How does a helical protein hold on to a surface where greasy and charged groups lie side by side? That was the problem posed by this site on the bacterial biotin carboxyl carrier protein of acetyl-CoA carboxylase. Its strands and loops presented proline, methionine and aromatic rings, which are favorable to bury, among glutamates, which are costly to take out of water.

The target had this sequence: MNLKIVKELLELIKNTDVVEIEWTPERIHIIRAAGQPDRTAARSREQEKSRAVQAEKPTVTVTSPLVGTFYRSASPETQPFVQVGDRVKKDQVLCVIEAMKLMNEIESQIDGVVTAILKQDGERVGYGDQLFIIEEL

The starting design was a helical minibinder of 89 residues: SRHEMRSTARKLIKATKAGNFKDMFKYIRKLVRVLKRIVKKEPIYQPVLQEVQQQFYDLFMIVKDGADPKKLKKLYDKMIELLEFVAKL

Predicted structure:
């Protein structure tokens, strides 16, 4: 389990009425207090007072498959392929990674919404570097 | 399909002769995508895909570096020669 993810989730919910968090391979379910009582005093309170927040859908992190230079546009003179907030479809081009004098187009693996762009135009990237976060529709 | 490859090559020739960077990048990207599909079934086209990919890189870098007219002219000549061949495949 990645402790950084758990810490970030806890920071997001610390001033809310979340009473239970359920983790699945596909998504995280967060349960709020409105409609569910505390189950027991014998259990960890962190575990027993959660309520699901339905706003969160599965996300996919798009990573670089190679070492190279990150470009946000199809050409130097055009608008970026995507911006934060854009809807994207599976196989839609998100960026180009230039490596070994080849322009490698990186596509979305899912239909979704771009929630973060983690690299700047012209930035060097390494294998496995995070490029985009996409929330599944 | 090879029909889509030939059609895209002709559109790229037209864009190249017009000097229209937006259309050139549009059609060279499409040509790469179509060629990747063709090469999966017909690997003999791999050298064509590689040359188109190289010309995409060259175009991108020349335009990024200020679109030097002498470098562009040399690249255009190479592009049209290749694409006329591709349009007849």

All structures and binding effects described here came from computation, and none was measured.

In the starting model, binder helix 2 laid Phe21 and Phe25 against the target loop from Ser75 to Glu77, while its Arg29 paired with target Glu105. Binder helix 3 set Phe60 among target Tyr71, Pro76 and Met103, with Gln53, Phe56 and Tyr57 of the same helix reaching the target segment from Glu98 to Met103. Each variant was made from, and compared with, the best design up to that point, which I will call the parent sequence.

We begin with Phe60Trp/Phe85Leu, which improved predicted binding and became the parent sequence. On helix 3, tryptophan touched the same target residues as phenylalanine had: Tyr71, Ala74, Ser75, Pro76 and Met103. Position 85, on helix 4, had no lasting contact before or after. Elsewhere, binder Arg33 gained a salt bridge to target Glu105. The larger ring may have covered its patch more fully, but the two changes came together, so neither can take the credit.

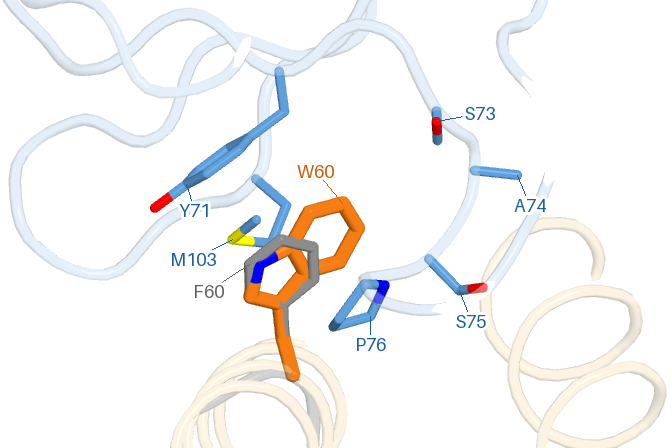
Phe60Trp near target Tyr71, Pro76 and Met103, with the old binder laid onto the new pose, the old side chain in gray, the new one in orange and target residues in blue. Only one of the repeated predictions is pictured each time, with dashes for its possible hydrogen bonds; a bond that most other predictions lack is treated as absent in the text.

Phe25Tyr/Glu51Arg ranked far lower. Tyr25, on helix 2, rested against target Ser75 and Pro76 just as phenylalanine had, and position 51 on helix 3 made no steady contact in either form. The contacts did not explain the loss. A poorly accommodated hydroxyl or the charge reversal could have been responsible.

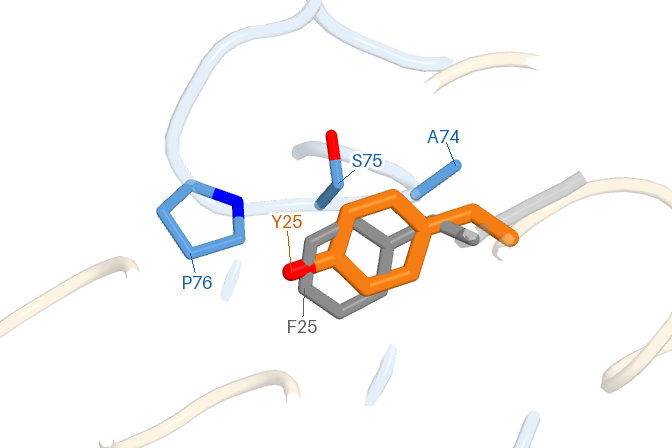
Phe25Tyr beside target Ala74, Ser75 and Pro76.

With Phe25Trp/Leu89Phe, predicted binding was reduced. Trp25 kept the contacts with target Ser75 and Pro76 and added a hydrogen bond to Glu77, while the binder's terminal residue 89 remained unengaged. But the pose moved: binder Lys64 gained a hydrogen bond to target Tyr71, and binder Met61 lost touch with target Glu98. Perhaps the bulkier ring at 25 displaced the helices. Notice that new hydrogen bonds did not guarantee a higher rank.

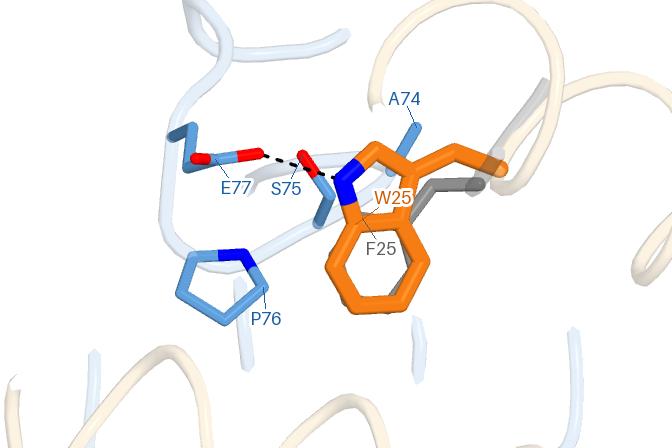
Phe25Trp along the target loop from Ala74 to Glu77.

Arg29Glu/Phe56Met was predicted to be severely damaging. In the parent sequence, Arg29 on helix 2 lay against target Ala74 and Phe81 and paired with Glu105, and Phe56 on helix 3 touched target Met103. The variant could not be placed reliably, so there were no new contacts to read. Facing one glutamate with another was a plausible cause, though this pair could not separate the two changes.

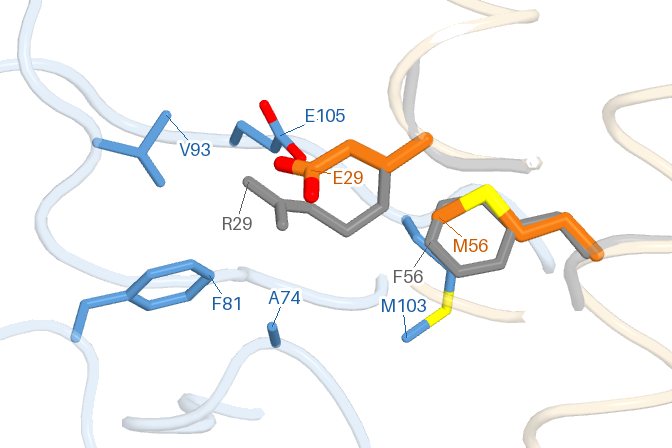
Arg29Glu/Phe56Met laid onto the earlier design's pose, with target Ala74, Phe81, Met103 and Glu105.

Tyr45Phe, on helix 3, left predicted binding essentially unchanged and was not kept. Neither ring made a persistent contact with the target, so the hydroxyl presumably had little to contribute there.

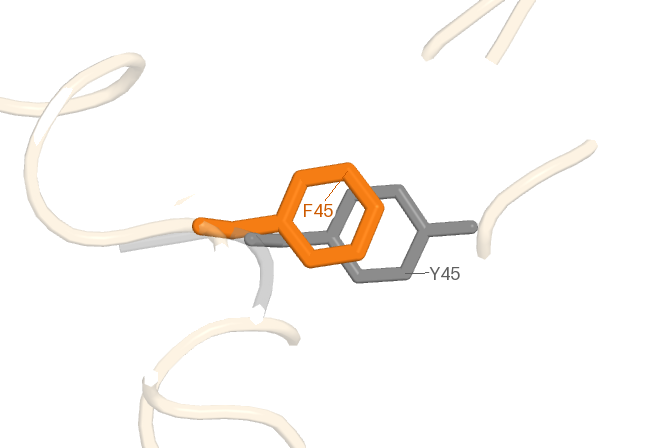
Tyr45Phe, with no target residue near enough to be drawn.

Arg33Tyr/Glu51Leu ranked about level with the parent sequence, which stayed in place. Tyrosine at 33, on helix 2, gave up the salt bridge to target Glu105 and found no replacement, and position 51 again had no regular partner. That bridge therefore seemed dispensable, perhaps because binder Arg29 already paired with the same glutamate.

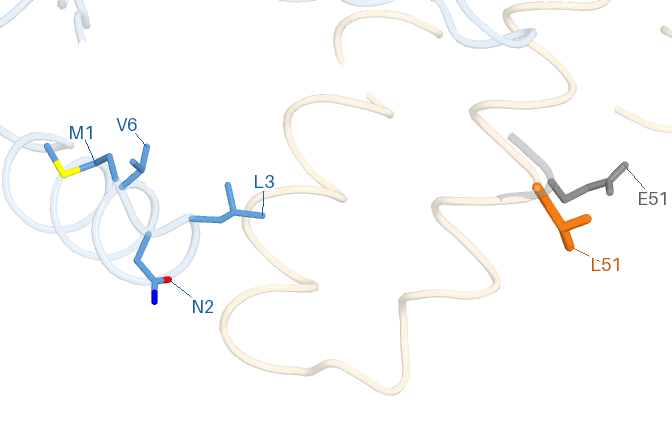
Glu51Leu with target Met1, Asn2, Leu3 and Val6.

The variant Arg29Tyr/Gln46Leu was expected to be a much weaker binder. Tyr29 formed a hydrogen bond to the backbone of target Ala74 and leaned on Ala74, Val96 and Glu105, but the salt bridge and the contact with target Phe81 were gone, and the binder shifted. Position 46, on helix 3, had no stable contact either way. The likelier cause was at 29, where a neutral ring could not supply arginine's charge.

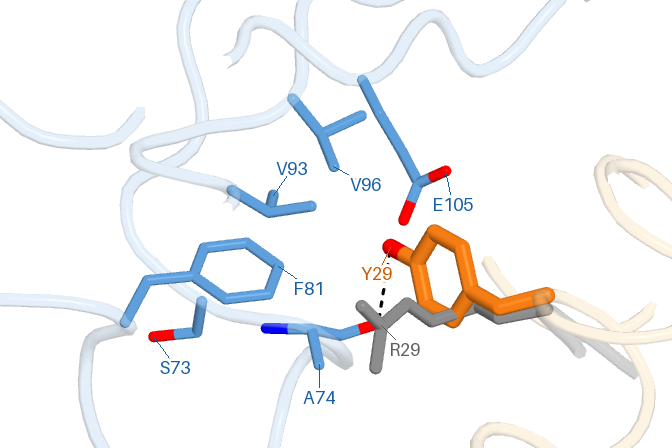
Arg29Tyr among target Ala74, Phe81, Val96 and Glu105.

Gln46Gly on its own was predicted to be tolerated, with no real gain, and was not carried forward. Neither residue engaged the target. Glycine generally destabilizes helices, yet even it made little difference here, which lent support to blaming position 29 in the previous variant.

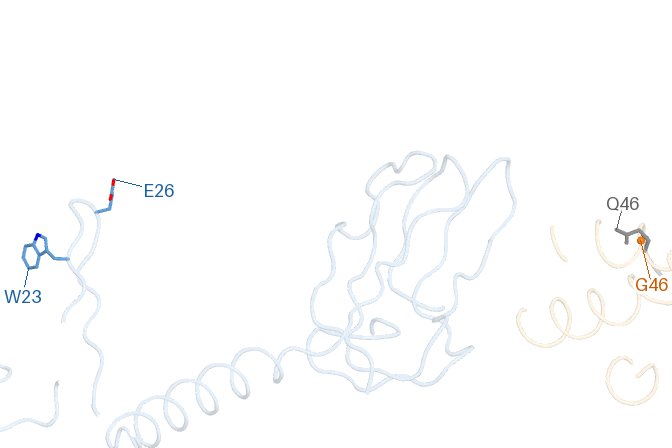
Gln46Gly with target Trp23 and Glu26.

Phe56Gln ranked higher and became the new parent sequence. Both side chains reached from helix 3 to target Met103, so the contacts alone did not account for the gain. One possibility is that glutamine kept the useful contact through its methylene groups while crowding its neighbors less and offering water a polar tip.

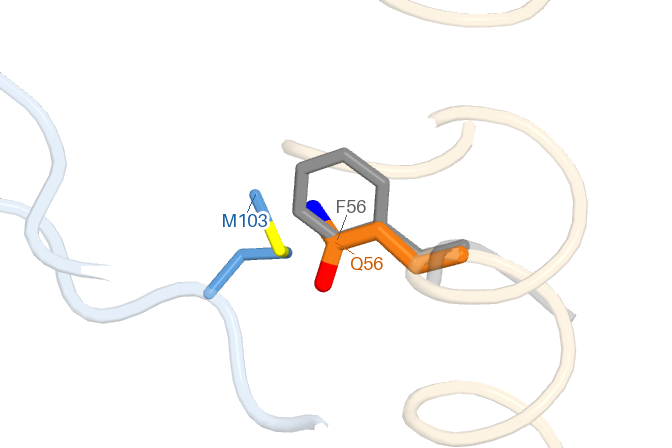
Phe56Gln next to target Met103.

Trp60Gln sharply reduced predicted binding. The indole had spanned target Tyr71, Met103 and the loop from Ala74 to Pro76, and with glutamine no dependable binding arrangement emerged. A narrow polar side chain probably could not replace a broad ring that joined the target's strands and loop into one contact surface.

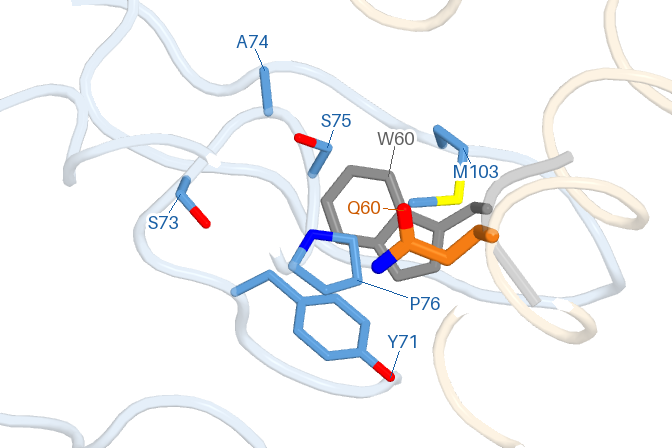
Trp60Gln with target Tyr71, Met103 and the loop from Ser73 to Pro76.

Next came Arg33Glu/Tyr57Gln, which ranked far below the parent sequence. Binder Arg33 had paired with target Glu105, and binder Tyr57 had lain against target Glu98 and Lys101. Afterward, the binder's position was uncertain. Losing Arg33 had been tolerated earlier, but an acid there could have added repulsion, and removing the ring at 57 could have cost packing. Either or both may have mattered.

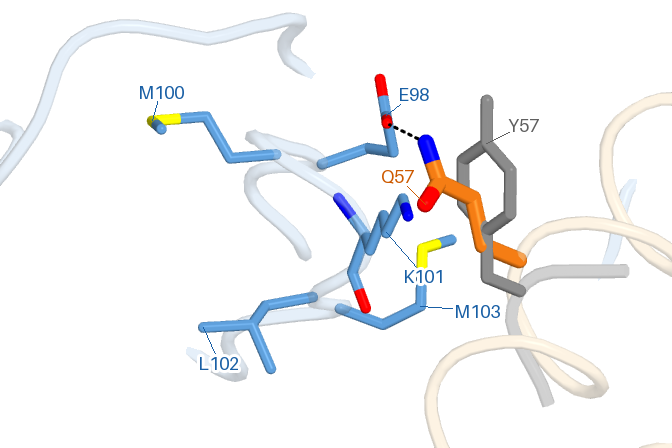
Tyr57Gln near target Glu98, Lys101 and Met103.

Trp60Leu was predicted to be highly damaging. The contacts around target Tyr71, Pro76 and Met103 gave way to a complex too uncertain to interpret. Leucine is hydrophobic, so greasiness alone was apparently insufficient. Taken with the glutamine result, this pointed to a need for a large, flat side chain.

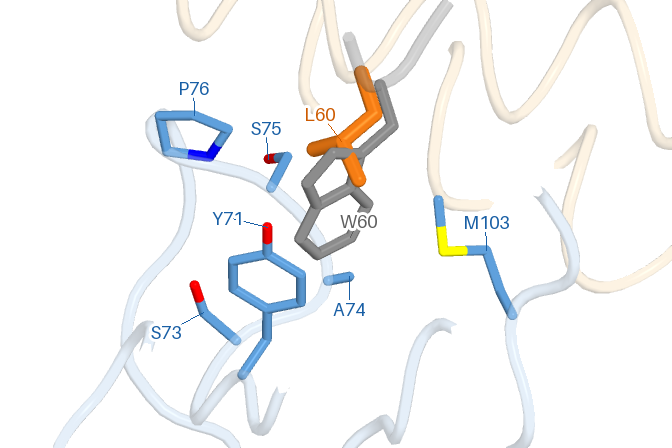
Trp60Leu among target Tyr71, Ala74, Pro76 and Met103.

Phe21Arg, on helix 2, was predicted to be advantageous and was carried into the parent sequence. Although Phe21 had touched target Glu77 in the starting model, it no longer did so consistently by this stage. Arginine formed a salt bridge with that glutamate. The gain plausibly came from trading an idle hydrophobic ring for a long, positive side chain suited to an acidic loop residue.

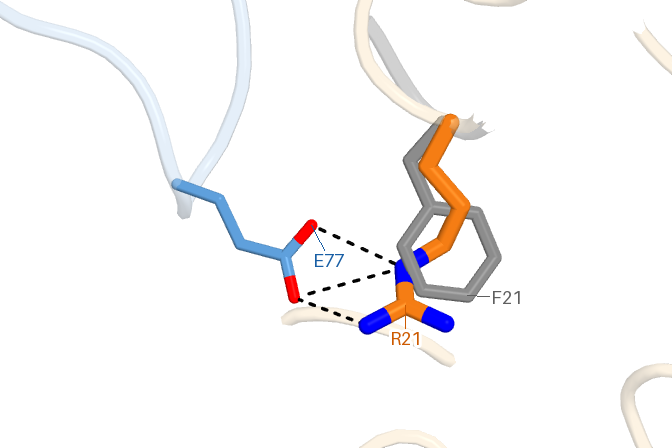
Phe21Arg with target Glu77.

For Tyr57Met, predicted binding was greatly reduced. Methionine kept tyrosine's contacts with target Glu98 and Lys101 and also reached Leu102 and Met103, so the list of neighbors offered no explanation. A rigid ring may have lain along those long, charged target side chains better than a flexible chain could.

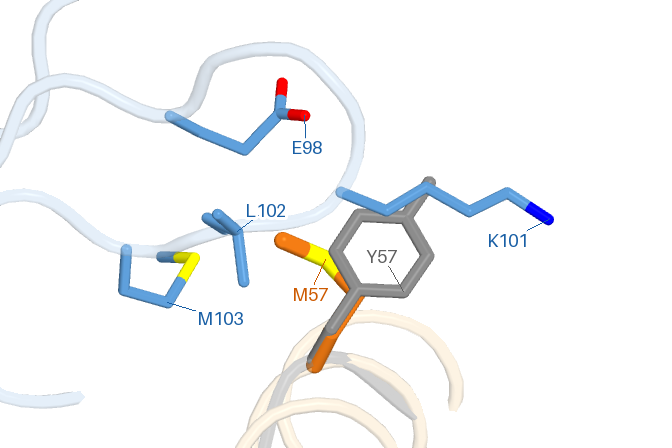
Tyr57Met beside target Glu98, Lys101, Leu102 and Met103.

Gln53Lys, on helix 3, was expected to give a weaker binder. Both residues touched target Leu102, leaving the cause unclear. Lysine gained no salt bridge, and an unpaired charge beside a hydrophobic side chain may have been unfavorable.

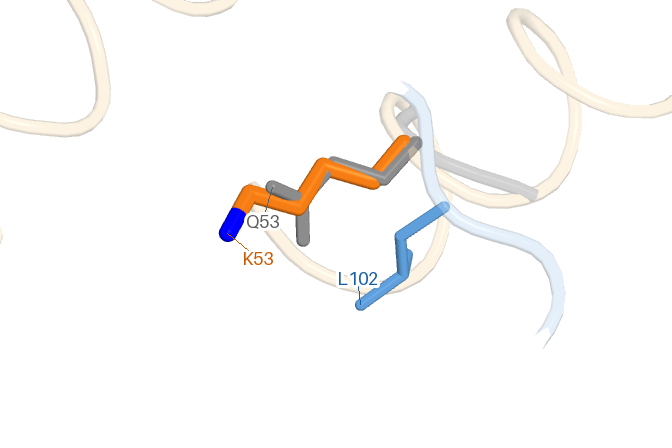
Gln53Lys next to target Leu102.

With Tyr57Phe/Trp60Phe, predicted binding was about unchanged, and the parent sequence was retained. Phe57 still met target Glu98 and Lys101, and Phe60 preserved tryptophan's contacts with target Tyr71, Met103 and the loop from Ala74 to Pro76. Aromatic character seemed to be what counted at both positions. This result also cautioned against assigning the first variant's gain to tryptophan alone.

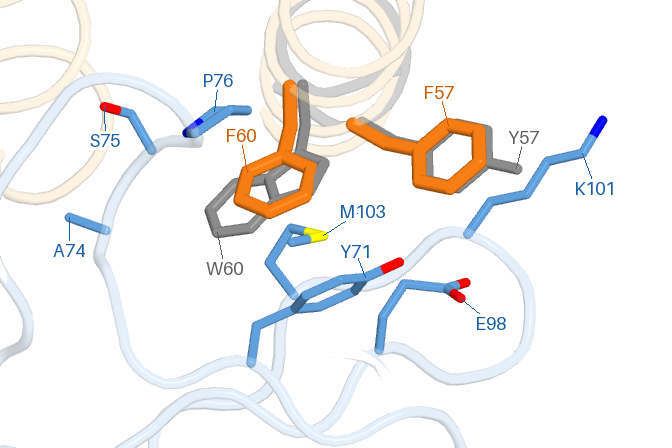
Tyr57Phe/Trp60Phe with target Tyr71, Pro76, Glu98, Lys101 and Met103.

Arg29Glu, now as a single change, ranked far lower. The contacts with target Ala74 and Phe81 disappeared, and in place of the salt bridge, a negative charge sat close against target Glu105. Binder Met61 also lost its contact with target Glu98. This change was thus sufficient for a large predicted loss. Since the variant with neutral tyrosine had also fared badly, losing arginine's interactions probably mattered alongside any repulsion.

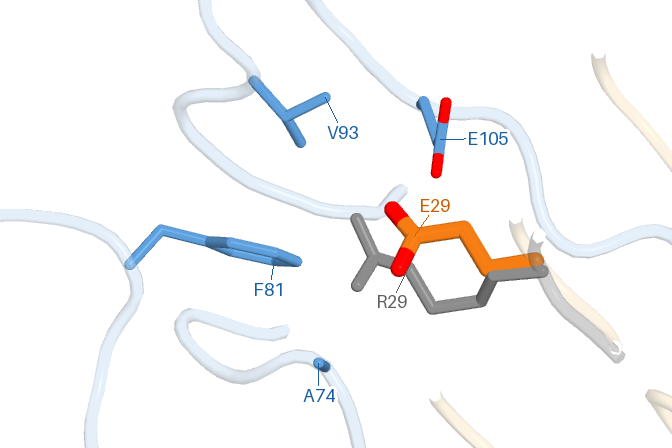
Arg29Glu among target Ala74, Phe81, Val93 and Glu105.

The best design overall carried Phe21Arg/Phe56Gln/Phe60Trp/Phe85Leu. It ranked far higher than the start, and its interface was predicted with confidence.

Its sequence was: SRHEMRSTARKLIKATKAGNRKDMFKYIRKLVRVLKRIVKKEPIYQPVLQEVQQQQYDLWMIVKDGADPKKLKKLYDKMIELLELVAKL

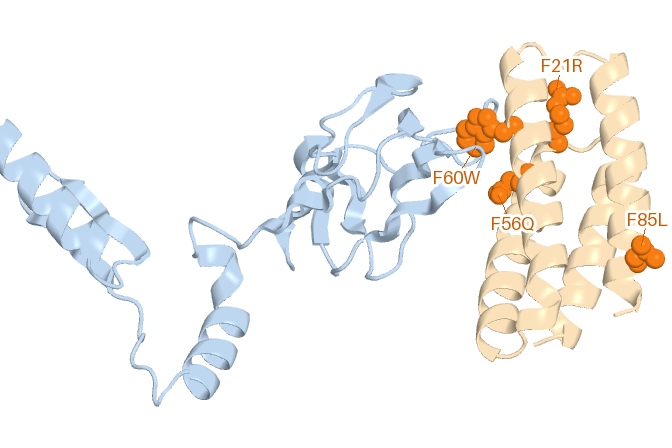
The whole final complex, with the target in pale blue, the binder in pale orange and the side chains of Phe21Arg/Phe56Gln/Phe60Trp/Phe85Leu as orange spheres.

So what did this target want from a binder? The predictions favored aromatic rings on helix 3: tryptophan or phenylalanine at 60, against target Tyr71, Pro76 and Met103, and tyrosine or phenylalanine at 57, against target Glu98 and Lys101. On helix 2, they favored arginine at 29 for target Glu105 and at 21 for target Glu77, while the binder's Arg33 appeared optional. Glutamine was preferred to phenylalanine at binder position 56 and to lysine at 53. Phenylalanine remained the safest choice at 25, although its alternatives were tested only alongside other changes. Above all, the predictions argued against nonaromatic side chains at binder positions 57 and 60, and against giving up the arginine at 29, whether for a neutral ring or for an acid facing the target's glutamate.